A tyrosine sits at the heart of this site on the target, a bacterial PilT domain protein. It belongs to a hydrophobic patch that also includes a phenylalanine, leucines and the N-terminal methionine, with two aspartates close by.

Target sequence: MYLIDTNVISEARKGDRSNAGVRQFFREAVESGAPCFVSSITIGEIQRGISLCNHRGDQKQGLILQAWLDSVLENYASNILPFCKDCAQLWGHLCSPDTTNIIDKQLAATALCYDLTVVTRNVRHVAGTGVRVLDPFN

Starting sequence of the 82-residue minibinder: DKEVERKLKEAEKVREKAAKKHKDKFSKLLKKASSDKDRADILEEEKKEKSKIDIAYLKVRRVIRRPELIRQVLNKNGLKNQ

Predicted complex (target, then binder):
Amino acid sequence: MYLIDTNVISEARKGDRSNAGVRQFFREAVESGAPCFVSSITIGEIQRGISLCNHRGDQKQGLILQAWLDSVLENYASNILPFCKDCAQLWGHLCSPDTTNIIDKQLAATALCYDLTVVTRNVRHVAGTGVRVLDPFN
Amino acid sequence: DKEVERKLKEAEKVREKAAKKHKDKFSKLLKKASSDKDRADILEEEKKEKSKIDIAYLKVRRVIRRPELIRQVLNKNGLKNQ
Repeated sequence: MYLIDTNVISEARKGDRSNAGVRQFFREAVESGAPCFVSSITIGEIQRGISLCNHRGDQKQGLILQAWLDSVLENYASNILPFCKDCAQLWGHLCSPDTTNIIDKQLAATALCYDLTVVTRNVRHVAGTGVRVLDPFN
Repeated sequence: DKEVERKLKEAEKVREKAAKKHKDKFSKLLKKASSDKDRADILEEEKKEKSKIDIAYLKVRRVIRRPELIRQVLNKNGLKNQ
């Protein structure tokens, strides 16, 4: 079972033009029936990008990103996992004493709590957390 | 730990039984679908029910594995469980 990072979801938007490894990963997950989850933190990251576009007056790009977020919410639906109190406590442990990569460590904490494999390009950002990680891009 | 493995196997059997009932239920409903709208409504409900089964399994796995998870995190950071 997988927890999909923002960079993999973003690559998947390209459809047939997306990275061949990313396409193969999703094909194999569908064929095996392995569920894919998304963190609520990822939803927040996408929403932050929309809000930044709107604040700088780039409303056309803001609308494009909103349509993308709507598709993510529809495609993953009930497979969007909350950042619960157990995840938050584990995240506090992962961010001490090294306070780098705090957002990626939230993803790692979520995956550890639910015993999921993180699917991401940024393997180094979650290194040392003990989470299982898969880089589909290669 | 044999007790953790036994509990995980039991939880997996429960999930597999629920997944089989889910698959059989929605296979029958899709055969009876009378329109594209009926089919779309059935597929949406299938997706929601499958997600509930998968999430329930995740929660059970989390409870069973929590002691091992704490030990792994402490060992990774060089801390001993006090």

Nothing here has been measured: the structures and all effects on binding are a model's predictions.

The binder lays its second helix across the site. Its Leu58 sits among the target's Met1, Phe37, Leu81, Tyr114 and Leu116. Its Arg62 and Arg66 form salt bridges with target Asp86, and its Arg61 and Arg65 with target Asp115. At one end, binder Lys47 and Ser51 make hydrogen bonds to the target's backbone; at the other, binder Leu69 and Val73 rest on target Leu90. Each trial mutates the best design so far, called the template, and is compared with it.

## Trial 1: position 54

With glycine in place of the binder's Asp54, predicted binding is weaker. The aspartate lies against target Pro35, and the mutant cannot be placed reliably on the target. Glycine removes the side chain and tends to destabilize helices, either of which could explain the loss.

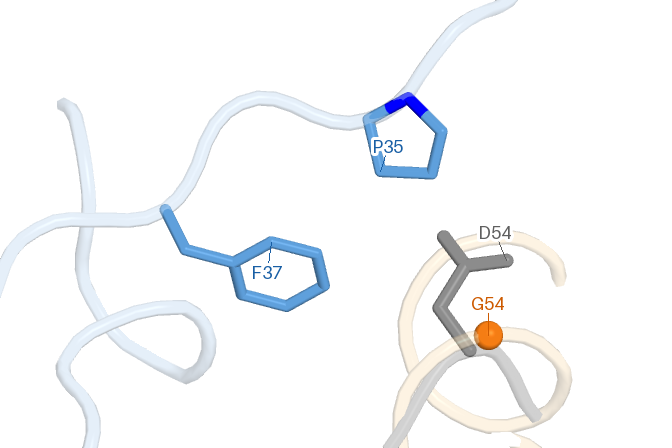
Glycine in place of Asp54, with the old side chain in gray, the new residue in orange, and target Pro35 and Phe37 in blue. Dashes in these pictures mark polar contacts in a single prediction; the text goes by what most predictions agree on, which may be fewer bonds.

## Trial 2: position 62

Methionine in place of the binder's Arg62 comes out behind in the prediction. Arginine pairs with target Asp86 while leaning on target Cys113 and Tyr114. Methionine is long but uncharged, so the salt bridge is a likely loss, though the modelled complex is too uncertain to show the new contacts.

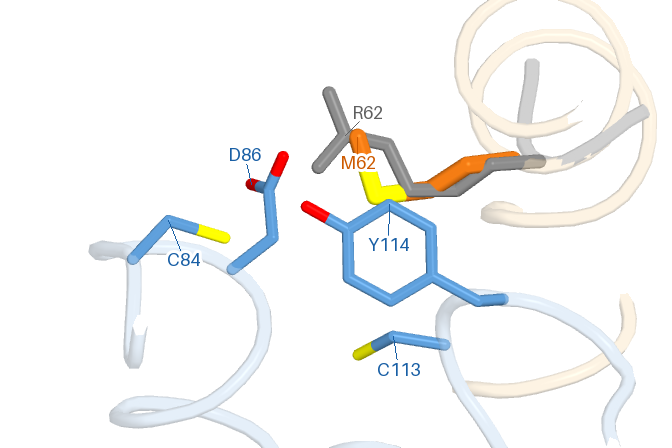
Methionine in place of Arg62, with target Cys84, Asp86, Cys113 and Tyr114.

## Trial 3: position 66

Asparagine in place of the binder's Arg66 leaves predicted binding essentially unchanged. The salt bridge to target Asp86 becomes a hydrogen bond, and asparagine adds another to the backbone of target Cys113. These bonds, along with shifts elsewhere on the helix, may offset the missing charge.

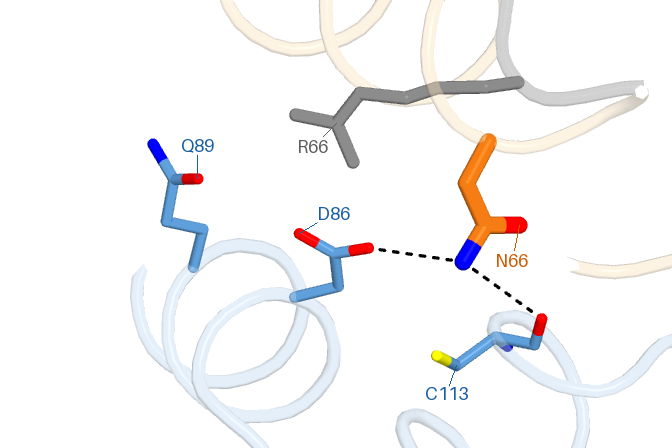
Asparagine in place of Arg66, with target Asp86, Gln89 and Cys113.

## Trial 4: position 73

Alanine in place of the binder's Val73 is predicted to be harmless. Valine rests on target Leu90, whereas the shorter alanine only grazes it and target His93. That packing appears to contribute little, although a new contact between binder Leu69 and target Cys113 may compensate.

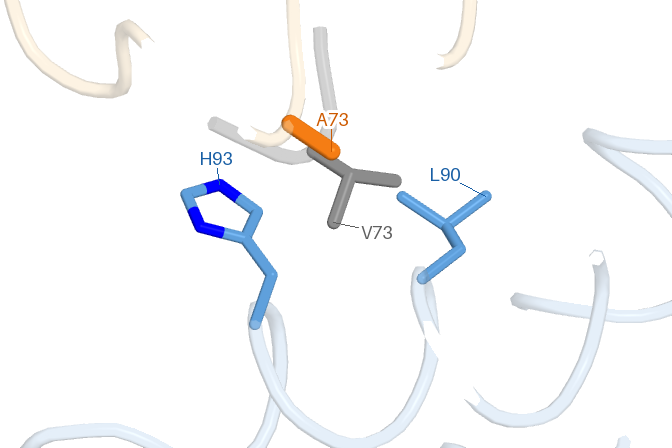
Alanine in place of Val73 near target Leu90 and His93, with the old binder overlaid on the new pose.

## Trial 5: positions 51 and 54

With phenylalanine in place of the binder's Ser51 and glycine in place of its Asp54, the modelled interaction gets much weaker. Serine hydrogen-bonds to target Asn79 and the backbone of target Ser78, which a phenyl ring cannot do, and glycine again removes the side chain that meets target Pro35. No dependable bound structure emerges. The drop exceeds that for glycine alone, suggesting an added cost from phenylalanine.

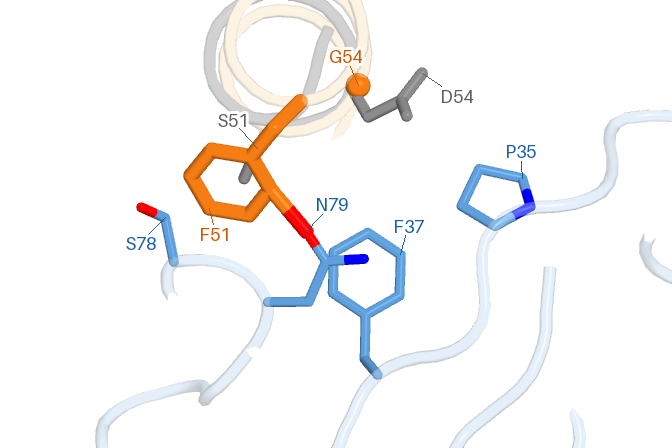
Phenylalanine in place of Ser51 and glycine in place of Asp54, with target Pro35, Phe37, Ser78 and Asn79.

## Trial 6: position 66

With phenylalanine in place of the binder's Arg66, predicted binding is stronger. The salt bridge goes, and the ring lies against the target's Asp86, Gln89 and Cys113. Binder Ile70 also reaches Gln89, and binder Arg65 gains a hydrogen bond to the backbone of target Leu112. Since binder Arg62 already pairs with Asp86, covering this surface may be worth more than a second charge. Phe66 enters the template.

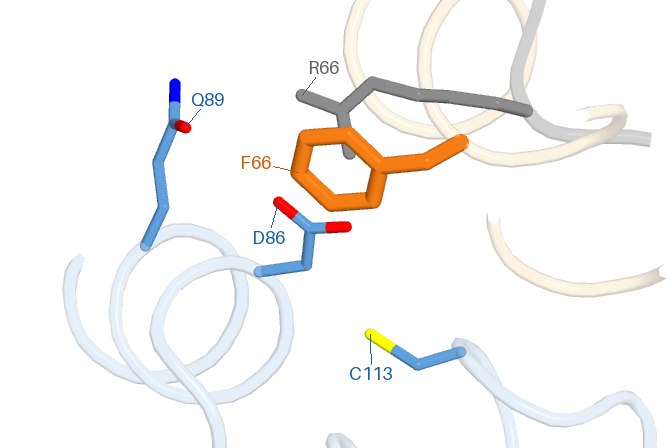
Phenylalanine in place of Arg66, with target Asp86, Gln89 and Cys113.

## Trial 7: position 73

Leucine in place of the binder's Val73 comes out about level in the prediction. In this template valine touches both Leu90 and His93 of the target, and leucine's extra carbon finds no further partner.

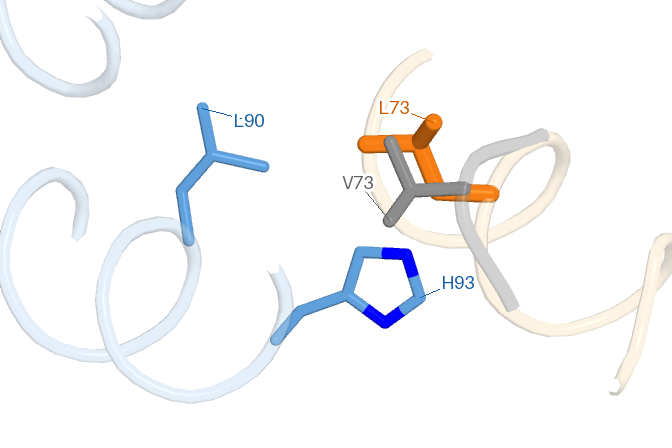
Leucine in place of Val73, with target Leu90 and His93.

## Trial 8: position 73

With isoleucine in place of the binder's Val73, predicted binding is about the same. Isoleucine keeps the contact with target His93 but gives up target Leu90. The position seems indifferent to the size of the aliphatic side chains tried, and valine stays.

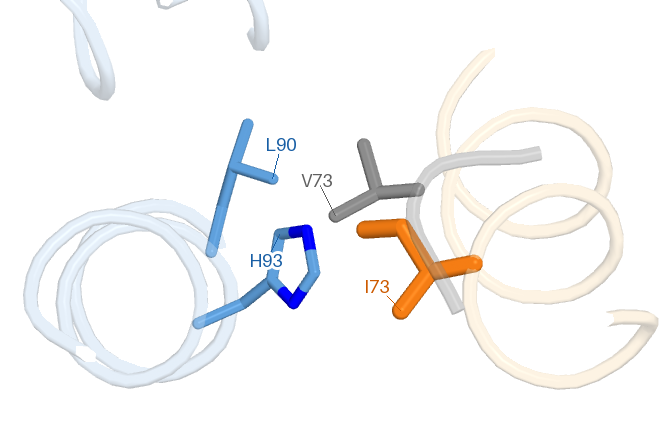
Isoleucine in place of Val73, with target Leu90 and His93.

## Trial 9: position 62

Leucine in place of the binder's Arg62 reduces predicted binding. It touches the target's Asp86, Cys113 and Tyr114, but forms no salt bridge and no longer reaches target Cys84. Binder Leu58 and Ile70 also lose some packing. As with methionine, a nonpolar side chain seems a poor partner for the carboxylate here.

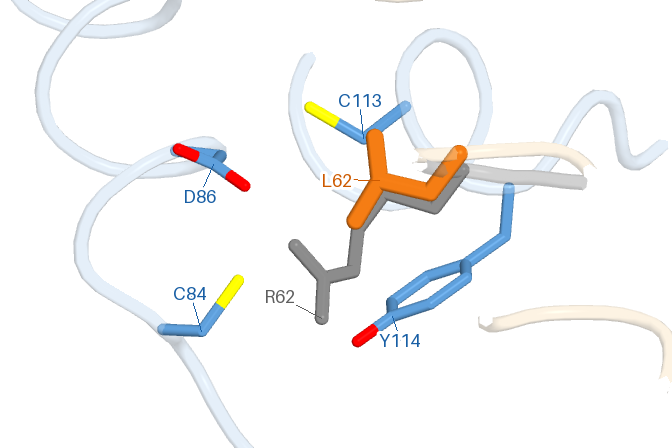
Leucine in place of Arg62, with target Cys84, Asp86, Cys113 and Tyr114.

## Trial 10: position 66

Lysine in place of the binder's Phe66 is predicted to be harmful. It restores a salt bridge to target Asp86 and hydrogen-bonds to target Gln89. However, the ring's packing against Gln89 and target Cys113 disappears, as does binder Ile70's contact with Gln89. The polar bonds apparently do not repay that loss.

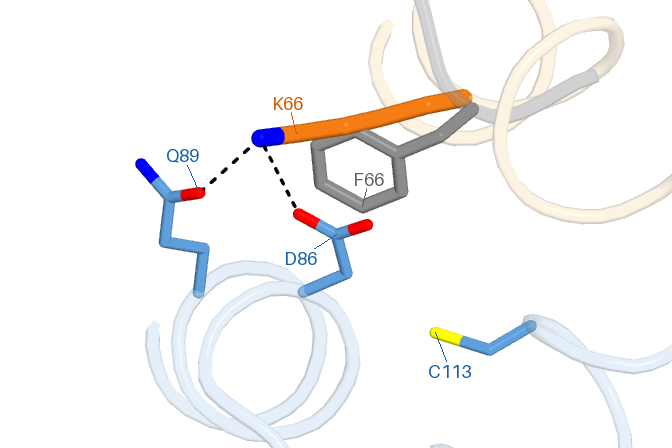
Lysine in place of Phe66, with target Asp86, Gln89 and Cys113.

## Trial 11: position 57

With tryptophan in place of the binder's Tyr57, the modelled interaction holds steady. Either ring lies against target Met1, so the larger one seems to add little. A distant new contact, between binder Leu74 and target His93, brings no evident benefit.

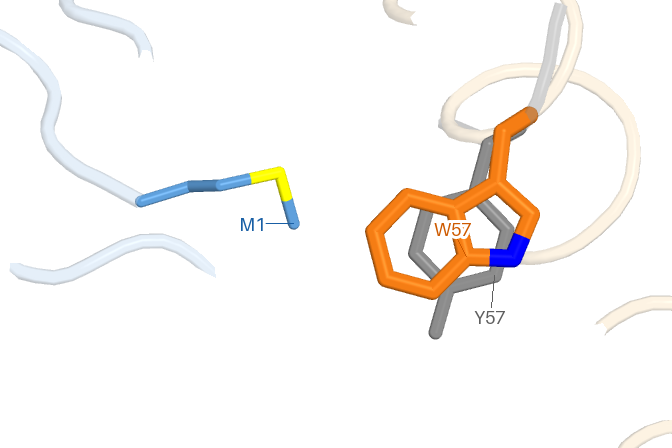
Tryptophan in place of Tyr57, with target Met1.

## Trial 12: position 59

Isoleucine in place of the binder's Lys59 leaves predicted binding much as it is. Both side chains only brush target Tyr114, so removing the positive charge neither makes nor breaks a firm contact there.

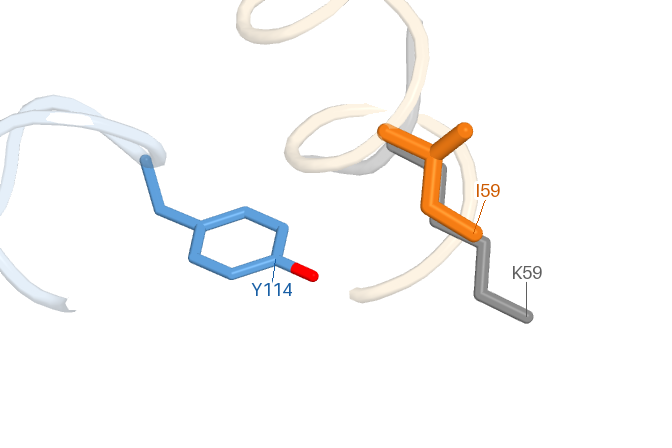
Isoleucine in place of Lys59, with target Tyr114.

## Trial 13: position 59

Glutamate in place of the binder's Lys59 comes out ahead in the prediction. Where lysine hardly meets target Tyr114, glutamate packs against it and forms a hydrogen bond, a carboxylate being a good acceptor for a tyrosine hydroxyl. Given the neutral result with isoleucine, the gain probably comes from this new interaction more than from removing lysine. Glu59 joins Phe66 in the template.

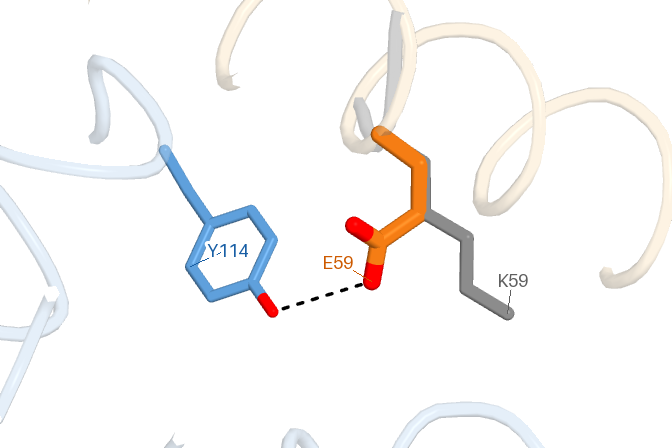
Glutamate in place of Lys59, with target Tyr114.

## Trial 14: positions 66 and 69

With tyrosine in place of the binder's Phe66 and glycine in place of its Leu69, predicted binding is sharply reduced. Tyrosine leaves the target's Asp86 and Gln89 and only skims its Leu112 and Cys113. Glycine loses leucine's light contacts with target Leu90, Leu112 and Cys113, and binder Glu59 lets go of target Tyr114. The added hydroxyl may fit badly, or glycine may loosen the helix; this trial cannot separate the two.

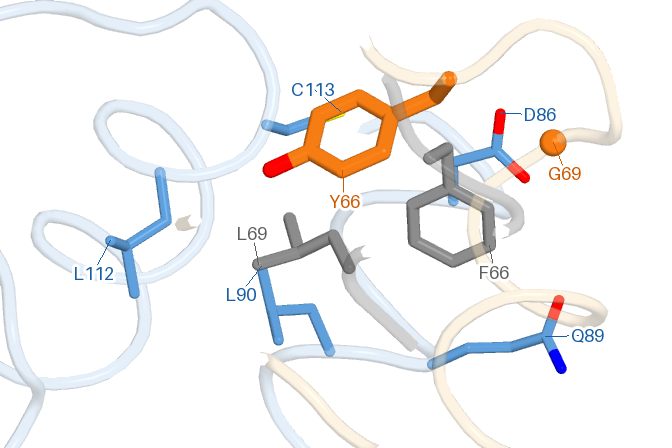
Tyrosine in place of Phe66 and glycine in place of Leu69, with target Asp86, Gln89, Leu90, Leu112 and Cys113.

## Trial 15: position 74

Glutamate in place of the binder's Leu74 is predicted to be neutral. Leucine has no consistent partner in this template, while glutamate settles against target His93, as does binder Ile70. Extra contact at this edge again seems to count for little, and Leu74 stays.

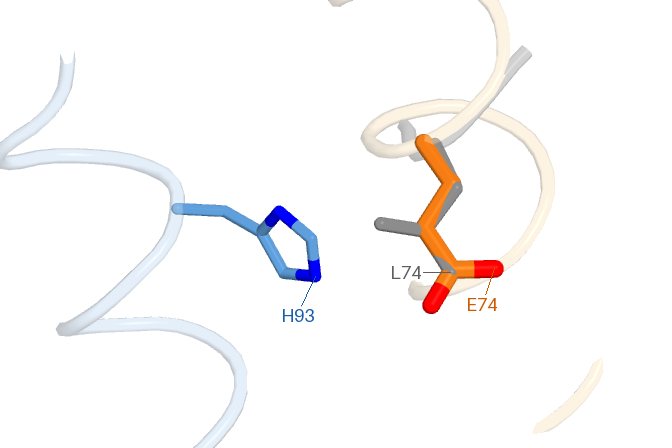
Glutamate in place of Leu74, with target His93.

## Trial 16: positions 55 and 62

Valine in place of the binder's Ile55, together with histidine in place of its Arg62, leaves predicted binding about unchanged. Valine retains only a trace of isoleucine's contact with target Phe37. Histidine exchanges the salt bridge for hydrogen bonds to target Asp86 and the backbone of target Cys113. It still touches target Tyr114, although binder Glu59 no longer does. A polar bond to Asp86 may therefore be enough at position 62, but histidine is not tested alone. Neither mutation is kept.

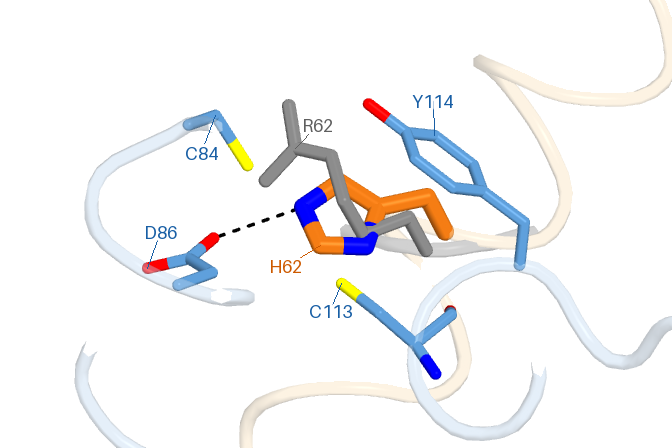
Histidine in place of Arg62, with target Cys84, Asp86, Cys113 and Tyr114.

## Trial 17: position 58

Alanine in place of the binder's Leu58 comes out roughly even in the prediction. Leucine touches the target's Met1, Phe37, Leu81, Tyr114 and Leu116, and alanine keeps only Phe37. Binder Lys50 gains a hydrogen bond to the backbone of target Gly33, but the contacts do not explain why so much packing can be spared. The template retains leucine.

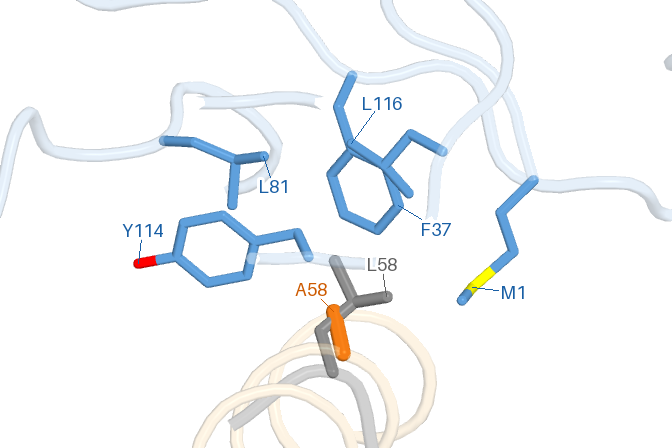
Alanine in place of Leu58, with target Met1, Phe37, Leu81, Tyr114 and Leu116.

## Trial 18: position 62

With methionine in place of the binder's Arg62, now alongside Phe66 and Glu59, the modelled interaction gets weaker. Methionine meets the same target residues as arginine, Cys84, Asp86, Cys113 and Tyr114, but without the salt bridge. Binder Glu59 also parts from Tyr114, and binder Ile70 from target Gln89. The histidine variant loses the Glu59 contact without a net penalty, which points to the missing polar bond with Asp86 as the likelier cause.

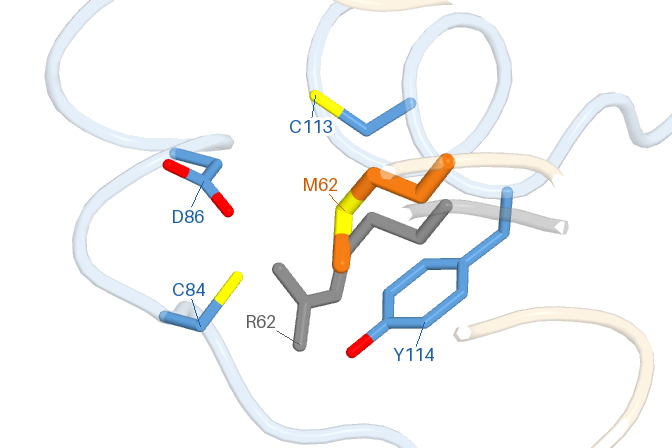
Methionine in place of Arg62, with target Cys84, Asp86, Cys113 and Tyr114.

## Trial 19: positions 15 and 61

With tyrosine in place of the binder's Arg15 and lysine in place of its Arg61, predicted binding is improved. On the first helix, Arg15 only grazes the target's Met1 and Pro35, whereas tyrosine packs against Met1, as aromatic rings often do with methionine. Lysine preserves the salt bridge to target Asp115 and also packs against that residue. Binder Arg62 loses touch with target Cys84, and binder Phe66 with target Cys113. Either mutation or both could supply the gain, and both are carried forward.

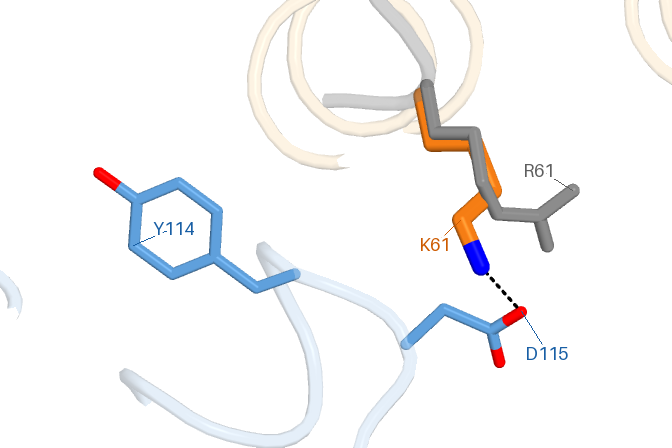
Lysine in place of Arg61, with target Tyr114 and Asp115.

## The resulting design and the target's preferences

The best design in the series differs from the start by Tyr15, Glu59, Lys61 and Phe66. Its predicted binding is much stronger than the starting design's, and its interface is modelled with confidence.

Final sequence: DKEVERKLKEAEKVYEKAAKKHKDKFSKLLKKASSDKDRADILEEEKKEKSKIDIAYLEVKRVIRFPELIRQVLNKNGLKNQ

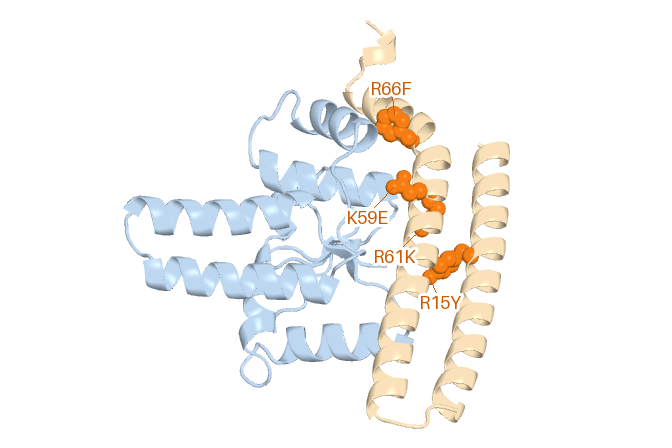
The whole final complex, with the target in pale blue, the binder in pale orange, and side chains that differ from the start as orange spheres.

The predictions favor a helix that treats target Asp86 in two ways. Binder position 62 should bond to it, through arginine or possibly histidine, while position 66 does best covering it and target Gln89 with phenylalanine. Glutamate at 59 suits target Tyr114. Positive side chains at 61 and 65 pair with target Asp115, and lysine at 61 is favored in combination with a tyrosine at 15 that lies against target Met1. Binder Ser51 and Asp54, which meet the target's loops, are worth keeping.

There is more predicted freedom at binder positions 57, 73 and 74, and even the well-packed Leu58 tolerates alanine. The changes the predictions argue against are leucine or methionine at 62, a return to a positive charge at 66, glycine at 54 (especially with phenylalanine at 51), and tyrosine at 66 combined with glycine at 69.